Target, the site-specific recombinase XerD from Thermaerobacter subterraneus (possibly one domain of it): MEAAILRFLKSLEAQGRSASTLKAYRWWLGRYARWCEEAGVDFRKASYQDMERFRDWLVAQGIQPQSRRQTITAVRSFYDFLAREGEVPANPVPRGLR
Starting binder, a 91-residue minibinder: ESESERRERENRALDRFIWEMLAGGDVDPSKVEEARSAARSMSDADRRIIVEALRSSDPSEELLEELLRRVSDPEAKRLVRLFLEALRRSQ

Here is the predicted structure of the unmutated complex.
């Protein structure tokens, strides 16, 4: 998973995203990676229901609504990248997930 | 959970935070190793303070400055300073 996150962050850098943006995305995607490890979720096979479970886990951790939204946005962007690269068949993150 | 199991879990969490805060960008591998040495050497109490704060909050100058005031162990202060430097450098 970390190698895929690194490739995604490199793609954002090539698009001209700032160093502070890349660092923030690394932090939020690190949070998702931790959840995948604890939940036994293979990120390449994550389902719609896994994304809802991840959101519920963020709430259980006491993470504030703004930080939860930012985390989910980072995960959505990551899966958009993976889908474009052909590494996953589609983005599993629901469009309205908050 | 035993105290030994909690310490190991908190050590793993802190190692992950070190990679998230210090890996990539302009921080070299020697800074990562310095941070890991500090993490292994600090008191269990201060390790817990840092881990609990970073588990539920995004890092910010305000959070890291508050952590610097709360921890007393010199090794814990050294780690928090490394995080603060890394954060400031990325802004």
């Amino acid at each position: 998973m970390e190698a895929a996150i690194l490739r995604f962050l490199k793609s954002l850098e090539a698009q001209g995203r700032s160093a502070s943006t890349l660092k923030a995305y690394r932090w939020w995607l690190g949070r998702y990676a931790r959840w995948c490890e604890e939940a036994g979720v293979d990120f390449r096979k994550a389902s719609y229901q896994d994304m809802e479970r991840f959101r519920d886990w963020l709430v259980a951790q006491g993470i504030q609504p703004q930080s939860r939204r930012q985390t989910i946005t980072a995960v959505r962007s990551f899966y958009d990248f993976l889908a474009r690269e052909g590494e996953v068949p589609a983005n599993p993150v629901p469009r309205g997930l908050r | 959970e035993s105290e030994s199991e909690r310490r190991e879990r908190e050590n793993r969490a802190l190692d992950r935070f070190i990679w998230e805060m210090l890996a990539g960008g302009d921080v070299d591998p020697s800074k990562v190793e310095e941070a890991r040495s500090a993490a292994r050497s600090m008191s269990d109490a201060d390790r817990r303070i840092i881990v609990e704060a970073l588990r539920s909050s995004d890092p910010s100058e305000e959070l890291l400055e508050e952590l610097l005031r709360r921890v007393s162990d010199p090794e814990a202060k050294r780690l928090v300073r490394l995080f603060l430097e890394a954060l400031r450098r990325s802004q």

Nobody measured binding here; the structures and the effects of every mutation are what a structure prediction model computed. The site lies mostly on target helices. W27 sits in the middle, with basic residues K23, R26, R31 and R34 around it and acidic E37 to one side. In the starting model, binder helix 1 supplied F17, E20 and M21 against W27, while R16 paired with E37. L54 and P59 also touched W27, R55 hydrogen-bonded to Q61, and D58 paired with R31. S90, near the binder's C-terminus, lay by K23.

The first step was E20R, on helix 1 of the binder. E20 packed against W27 and G30 of the target. Now, when it comes to E20R, binding to the target was predicted to get far worse. The model found no reliable placement for R20. A likely reason is charge: arginine brings a positive group to a patch that already holds R26 and R31. The starting design remained the current lead.

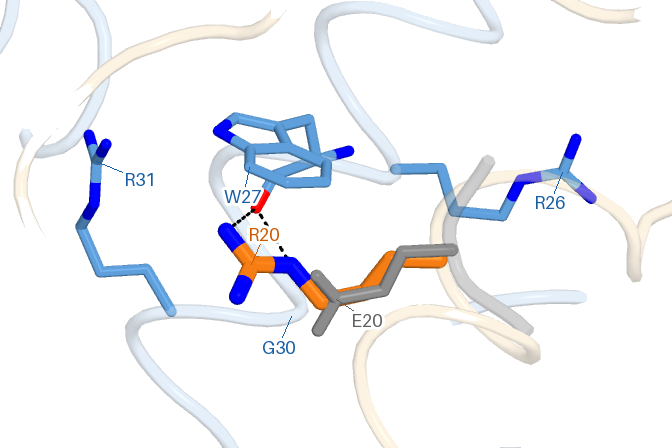
E20R in close-up, with the old side chain in gray, the new one in orange and target residues R26, W27, G30 and R31 in blue. In every panel, a dashed line is a polar contact in that particular model; a bond that most other predictions lack is treated as absent in the text.

Next came M21F, one residue along the same helix. M21 packed on target W27, and its backbone hydrogen-bonded to K23. What M21F did to binding, by the model's estimate, was strengthen it by a large margin. F21 kept the backbone bond and packed on both K23 and W27, while the backbone of binder E20 gained a hydrogen bond to R26. An aromatic ring probably suits W27 better than methionine's thin chain. M21F was carried forward as the current lead.

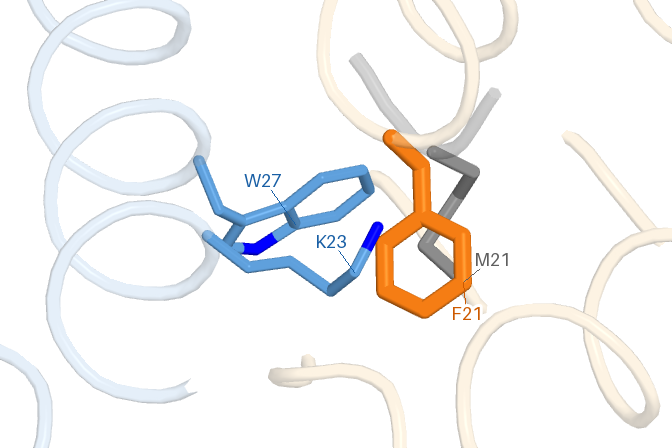
M21F beside target residues K23 and W27.

The third step was S90D, on helix 5, where S90 packed on target K23. S90D within the binding region of the binder was predicted to disfavor binding to the target strongly. Yet D90 still packed on K23 and added a salt bridge to it, a sensible pairing of opposite charges. The contacts don't explain the drop. The lead kept S90.

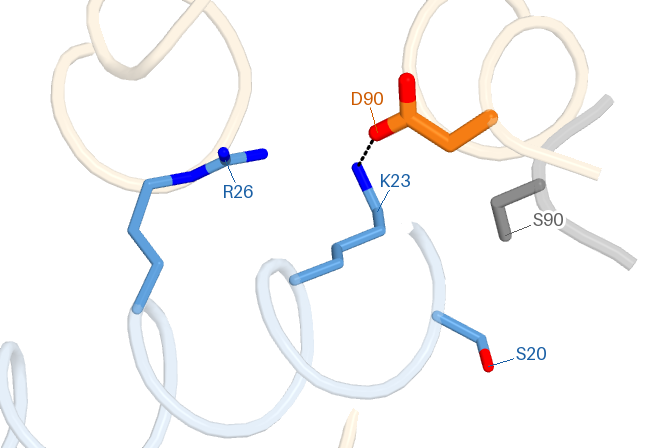
S90D near target residues S20, K23 and R26.

W19F+S56K+S90Q changed three binder positions at once. In the lead, W19 packed on target E2, S56 lay loosely by Q61, G62 and I63, and S90 packed on K23. Now, when it comes to W19F+S56K+S90Q, predicted binding to the target got far worse. F19 had only a faint contact with R26, K56 made loose contacts that now included R31, and Q90 packed on target S20 and K23. Lysine near R31 puts like charges close together, which may have hurt, but the three mutations can't be separated. The lead was unchanged.

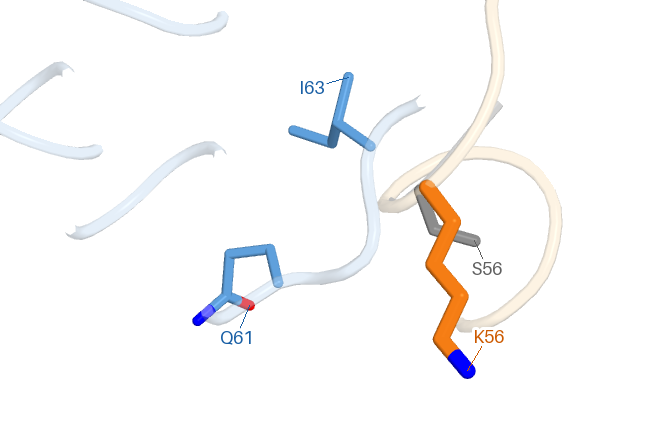
S56K, one of the three mutations, near target residues Q61 and I63.

R16H came next, near the start of the helix 1 contact surface. R16 packed on target R34 and formed a salt bridge with E37. What R16H did to binding was, in the computed ranking, weaken it greatly. H16 still packed on R34 and hydrogen-bonded to E37, but elsewhere F21 lost its packing on K23 and D58 its hydrogen bond to W28. Those losses fit the result without proving its cause. The lead kept R16.

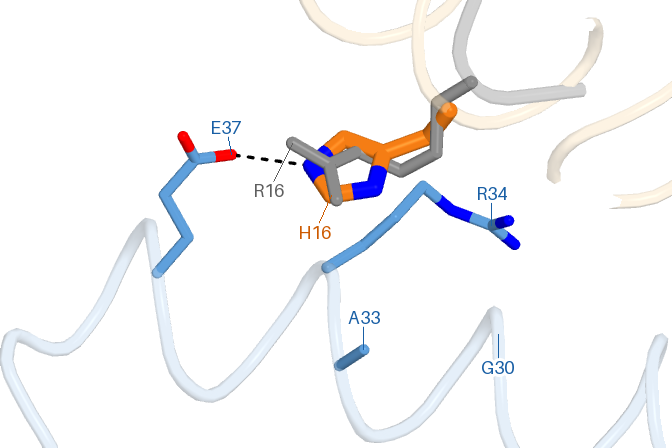
R16H near target residues G30, A33, R34 and E37.

P59M altered a binder loop, where P59 packed on target W27. P59M within the binding region of the binder was predicted to disfavor binding to the target, and by a wide margin. M59 had no dependable position in the model. Both residues are nonpolar, so polarity isn't the obvious issue; methionine is much more flexible than proline, which may have cost the loop its shape. P59 stayed in the lead.

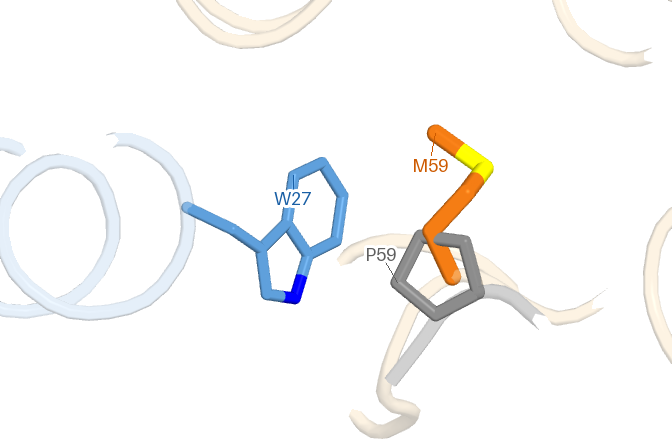
P59M beside target residue W27.

A23E+R55A paired a loop mutation with one on helix 3. The backbone of A23 hydrogen-bonded to target R26, and R55 sat loosely near R31, Q61 and I63. Now, when it comes to A23E+R55A, the model expected binding to the target to get far worse. E23 kept the backbone bond and A55 stayed near the same patch. Binder R9, R12 and R16 picked up contacts with acidic E38, E37 and E2 respectively, but E20 lost its backbone bond to R26, F21 its packing on K23, and D58 its bond to W28. The new charge pairs evidently didn't make up for the rest, and neither mutation can be blamed alone. The lead stood.

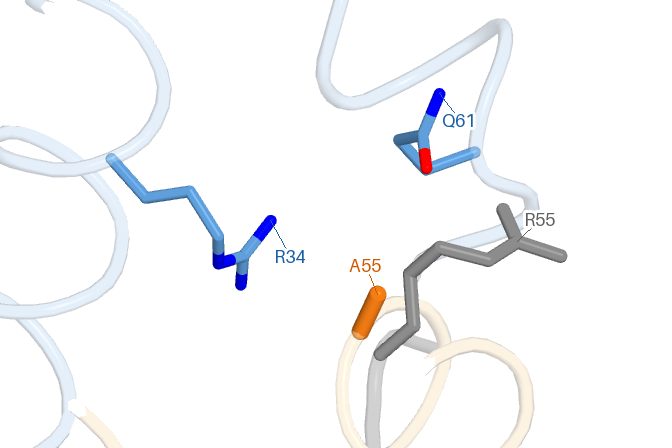
R55A, one of the two mutations, near target residues R34 and Q61.

R16L+F17E replaced two neighbors on helix 1. R16 packed on target R34 and paired with E37, while F17 packed on W27. What R16L+F17E did to binding was weaken it severely, according to the prediction. Neither new side chain was placed with any certainty. Leucine can't pair with E37, and a charged glutamate is a poor replacement for a ring against W27; either change, or both, could lie behind the drop. The lead kept R16 and F17.

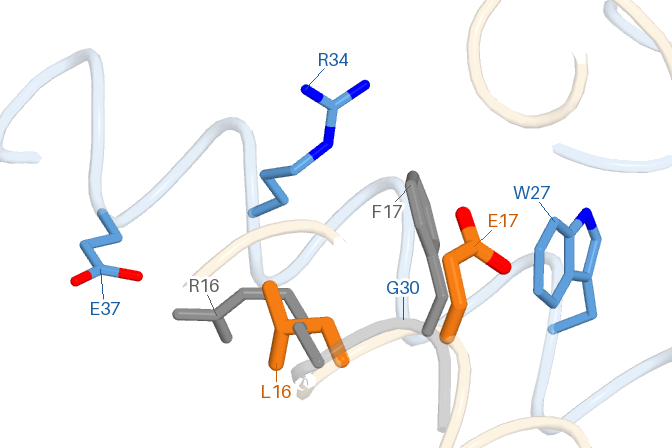
R16L and F17E laid onto the earlier design's pose, with target residues W27, G30, R34 and E37.

R55W+D58Q changed helix 3 and the loop after it. R55 had loose contacts with target R31, Q61 and I63; D58 formed a salt bridge with R31 and hydrogen bonds to W28 and S67. R55W+D58Q within the binding region of the binder was predicted to disfavor binding to the target, again strongly. The model settled on no position for either residue. Glutamine is uncharged and can't replace the salt bridge to R31, a probable part of the cost, though W55 may have contributed. Neither mutation was kept.

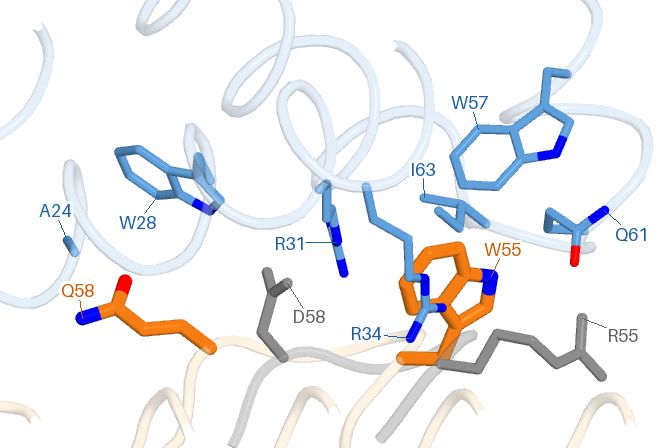
R55W and D58Q near target residues A24, W28, R31, R34, W57, Q61 and I63.

F21E returned to the phenylalanine gained earlier. F21 packed on target K23 and W27, with its backbone bonded to K23. Now, when it comes to F21E, binding to the target was modelled as getting far worse. E21 couldn't be placed with confidence. Glutamate could in principle attract K23, but it lacks the nonpolar ring that faced W27, which probably mattered more. The lead kept F21.

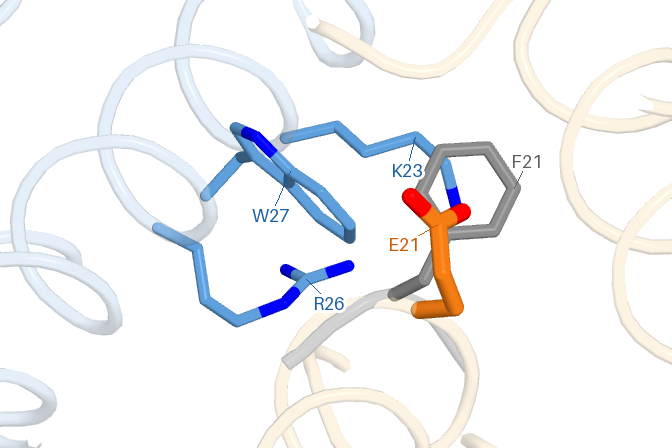
F21E near target residues K23, R26 and W27.

S57L fell in the loop next to D58, where S57 made only slight contact with target W27 and R31. What S57L did to binding was weaken it sharply, as the model saw it. L57 had no trustworthy placement. Leucine is bulkier than serine, and there may have been no room for it. S57 remained.

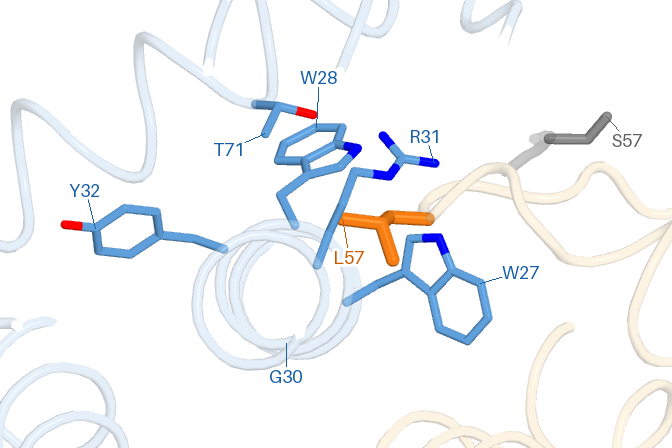
S57L laid onto the earlier design's pose, with target residues W27, W28, G30, R31, Y32 and T71.

E20S+S56A+S90D spread three mutations across helices 1, 3 and 5. E20 packed on target G30 and its backbone bonded to R26; S56 sat loosely by Q61, G62 and I63; S90 packed on K23. E20S+S56A+S90D within the binding region of the binder was predicted to favor binding to the target. S20 kept the backbone bond and packed on W27, A56 packed on G62, and D90 formed a salt bridge with K23. R16 also paired with E2, W19 packed on I5, and the backbone of A86 bonded to K23, although F21 lost both its contacts with K23. The small, uncharged S20 may sit more easily beside W27, but the gain belongs to the trio. All three mutations entered the current lead.

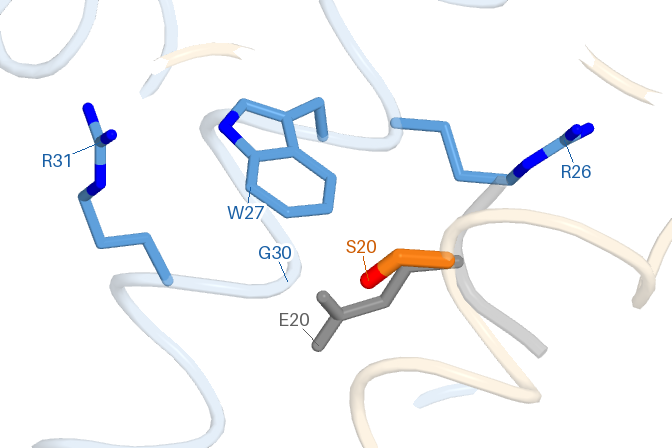
E20S, one of the three mutations, near target residues R26, W27, G30 and R31.

R9Q+F17Y came next, both on helix 1. R9 had no steady contact with the target, and F17 packed on W27. Now, when it comes to R9Q+F17Y, binding to the target was predicted to get worse. Q9 still touched nothing steadily, while Y17 kept its packing on W27 and gained a hydrogen bond to R34. The contacts alone would have suggested no loss, so the cause is unclear. The lead kept R9 and F17.

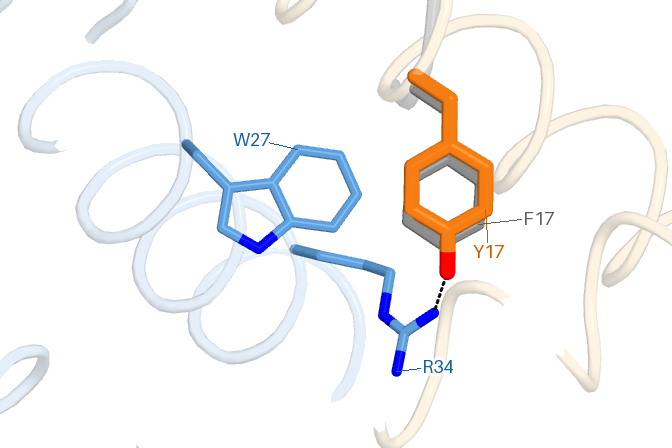
F17Y, one of the two mutations, near target residues W27 and R34.

V80I was on helix 5, at a position with no steady target contact. What V80I did to binding was weaken it, in the model's estimate. I80 didn't touch the target steadily either, so any effect was presumably indirect, perhaps through the slightly larger side chain disturbing the binder itself. V80 stayed.

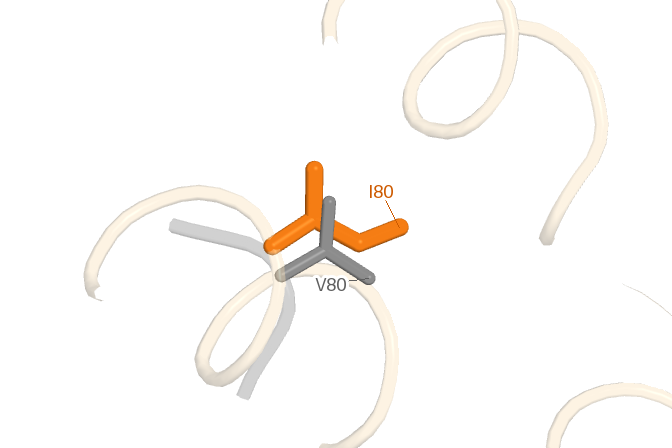
V80I, with no target residue close enough to be drawn.

R16H+L54M+P59Y combined three contact positions. R16 now paired with both E2 and E37 of the target and packed on R34 and E37, while L54 and P59 packed on W27. R16H+L54M+P59Y within the binding region of the binder was predicted to disfavor binding to the target by a large margin. None of the three new side chains had a reliable placement. Losing two contacts with W27 together is a plausible reason, but the mutations can't be untangled. The lead was unchanged.

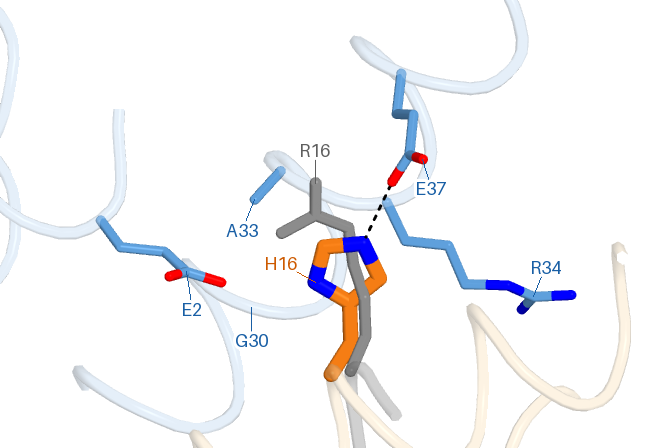
R16H, one of the three mutations, near target residues E2, G30, A33, R34 and E37.

R16H+L22F put the same histidine together with a helix 1 mutation. R16 made the contacts just described, and L22 had no steady contact with the target. Now, when it comes to R16H+L22F, binding to the target was predicted to get better. H16 packed on A33, R34 and E37 and hydrogen-bonded to E37, while F22 made no steady target contact. The backbone bond from A86 and the salt bridge from D90, both to K23, were lost. R16H alone had fared badly in an earlier lead, so its effect seems to depend on the surrounding sequence; whether L22F made the difference is unknown. Both mutations joined the current lead.

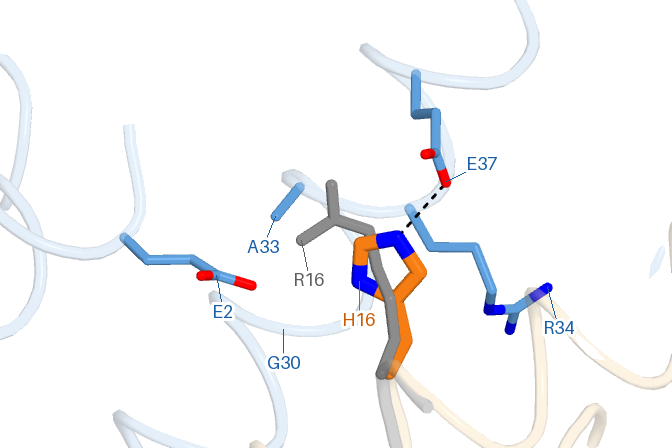
R16H, one of the two mutations, near target residues E2, G30, A33, R34 and E37.

L87V was on helix 5, where L87 packed on target K23 and its backbone hydrogen-bonded to the same residue. What L87V did to binding was leave it about as it was, by prediction. V87 had no steady contact with the target, so the lost contacts with K23 seem to have counted for little. The mutation wasn't carried forward.

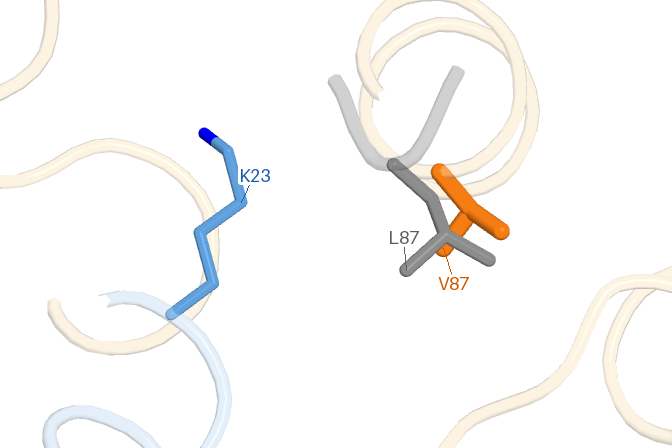
L87V beside target residue K23.

The best design overall was therefore the lead from R16H+L22F, which also carried M21F, E20S, S56A and S90D. It was predicted to bind far better than the starting design.

Final binder: ESESERRERENRALDHFIWSFFAGGDVDPSKVEEARSAARSMSDADRRIIVEALRASDPSEELLEELLRRVSDPEAKRLVRLFLEALRRDQ

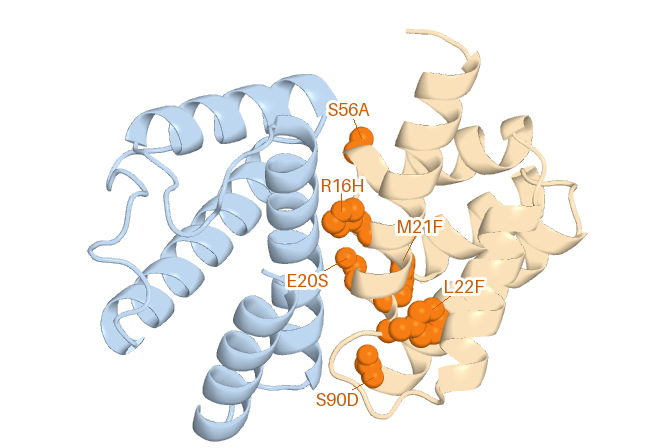
The whole final complex, with the target in pale blue, the binder in pale orange and the side chains that differ from the start as orange spheres.

The predictions favor a binder that covers target W27 with nonpolar side chains: F17, F21, L54 and P59. Phenylalanine at 21 has the clearest support, since it beat methionine and glutamate in single mutations. P59 also looks hard to replace, as methionine alone was costly there. Position 20 seems to want something small and uncharged; arginine failed alone, though serine succeeded only in company. Position 16 should be able to hydrogen-bond or pair with E37, with arginine or histidine chosen to suit the rest of the sequence. An acid at 58 fits R31, although its loss was tested only alongside R55W. Aspartate at 90 can pair with basic K23 or R26, but it did poorly alone and well only in a combination. The things to avoid are added positive charge near R26 and R31, glutamate facing W27, and a bulky residue at 57. Mutations away from the contacts, such as V80I, need checking too.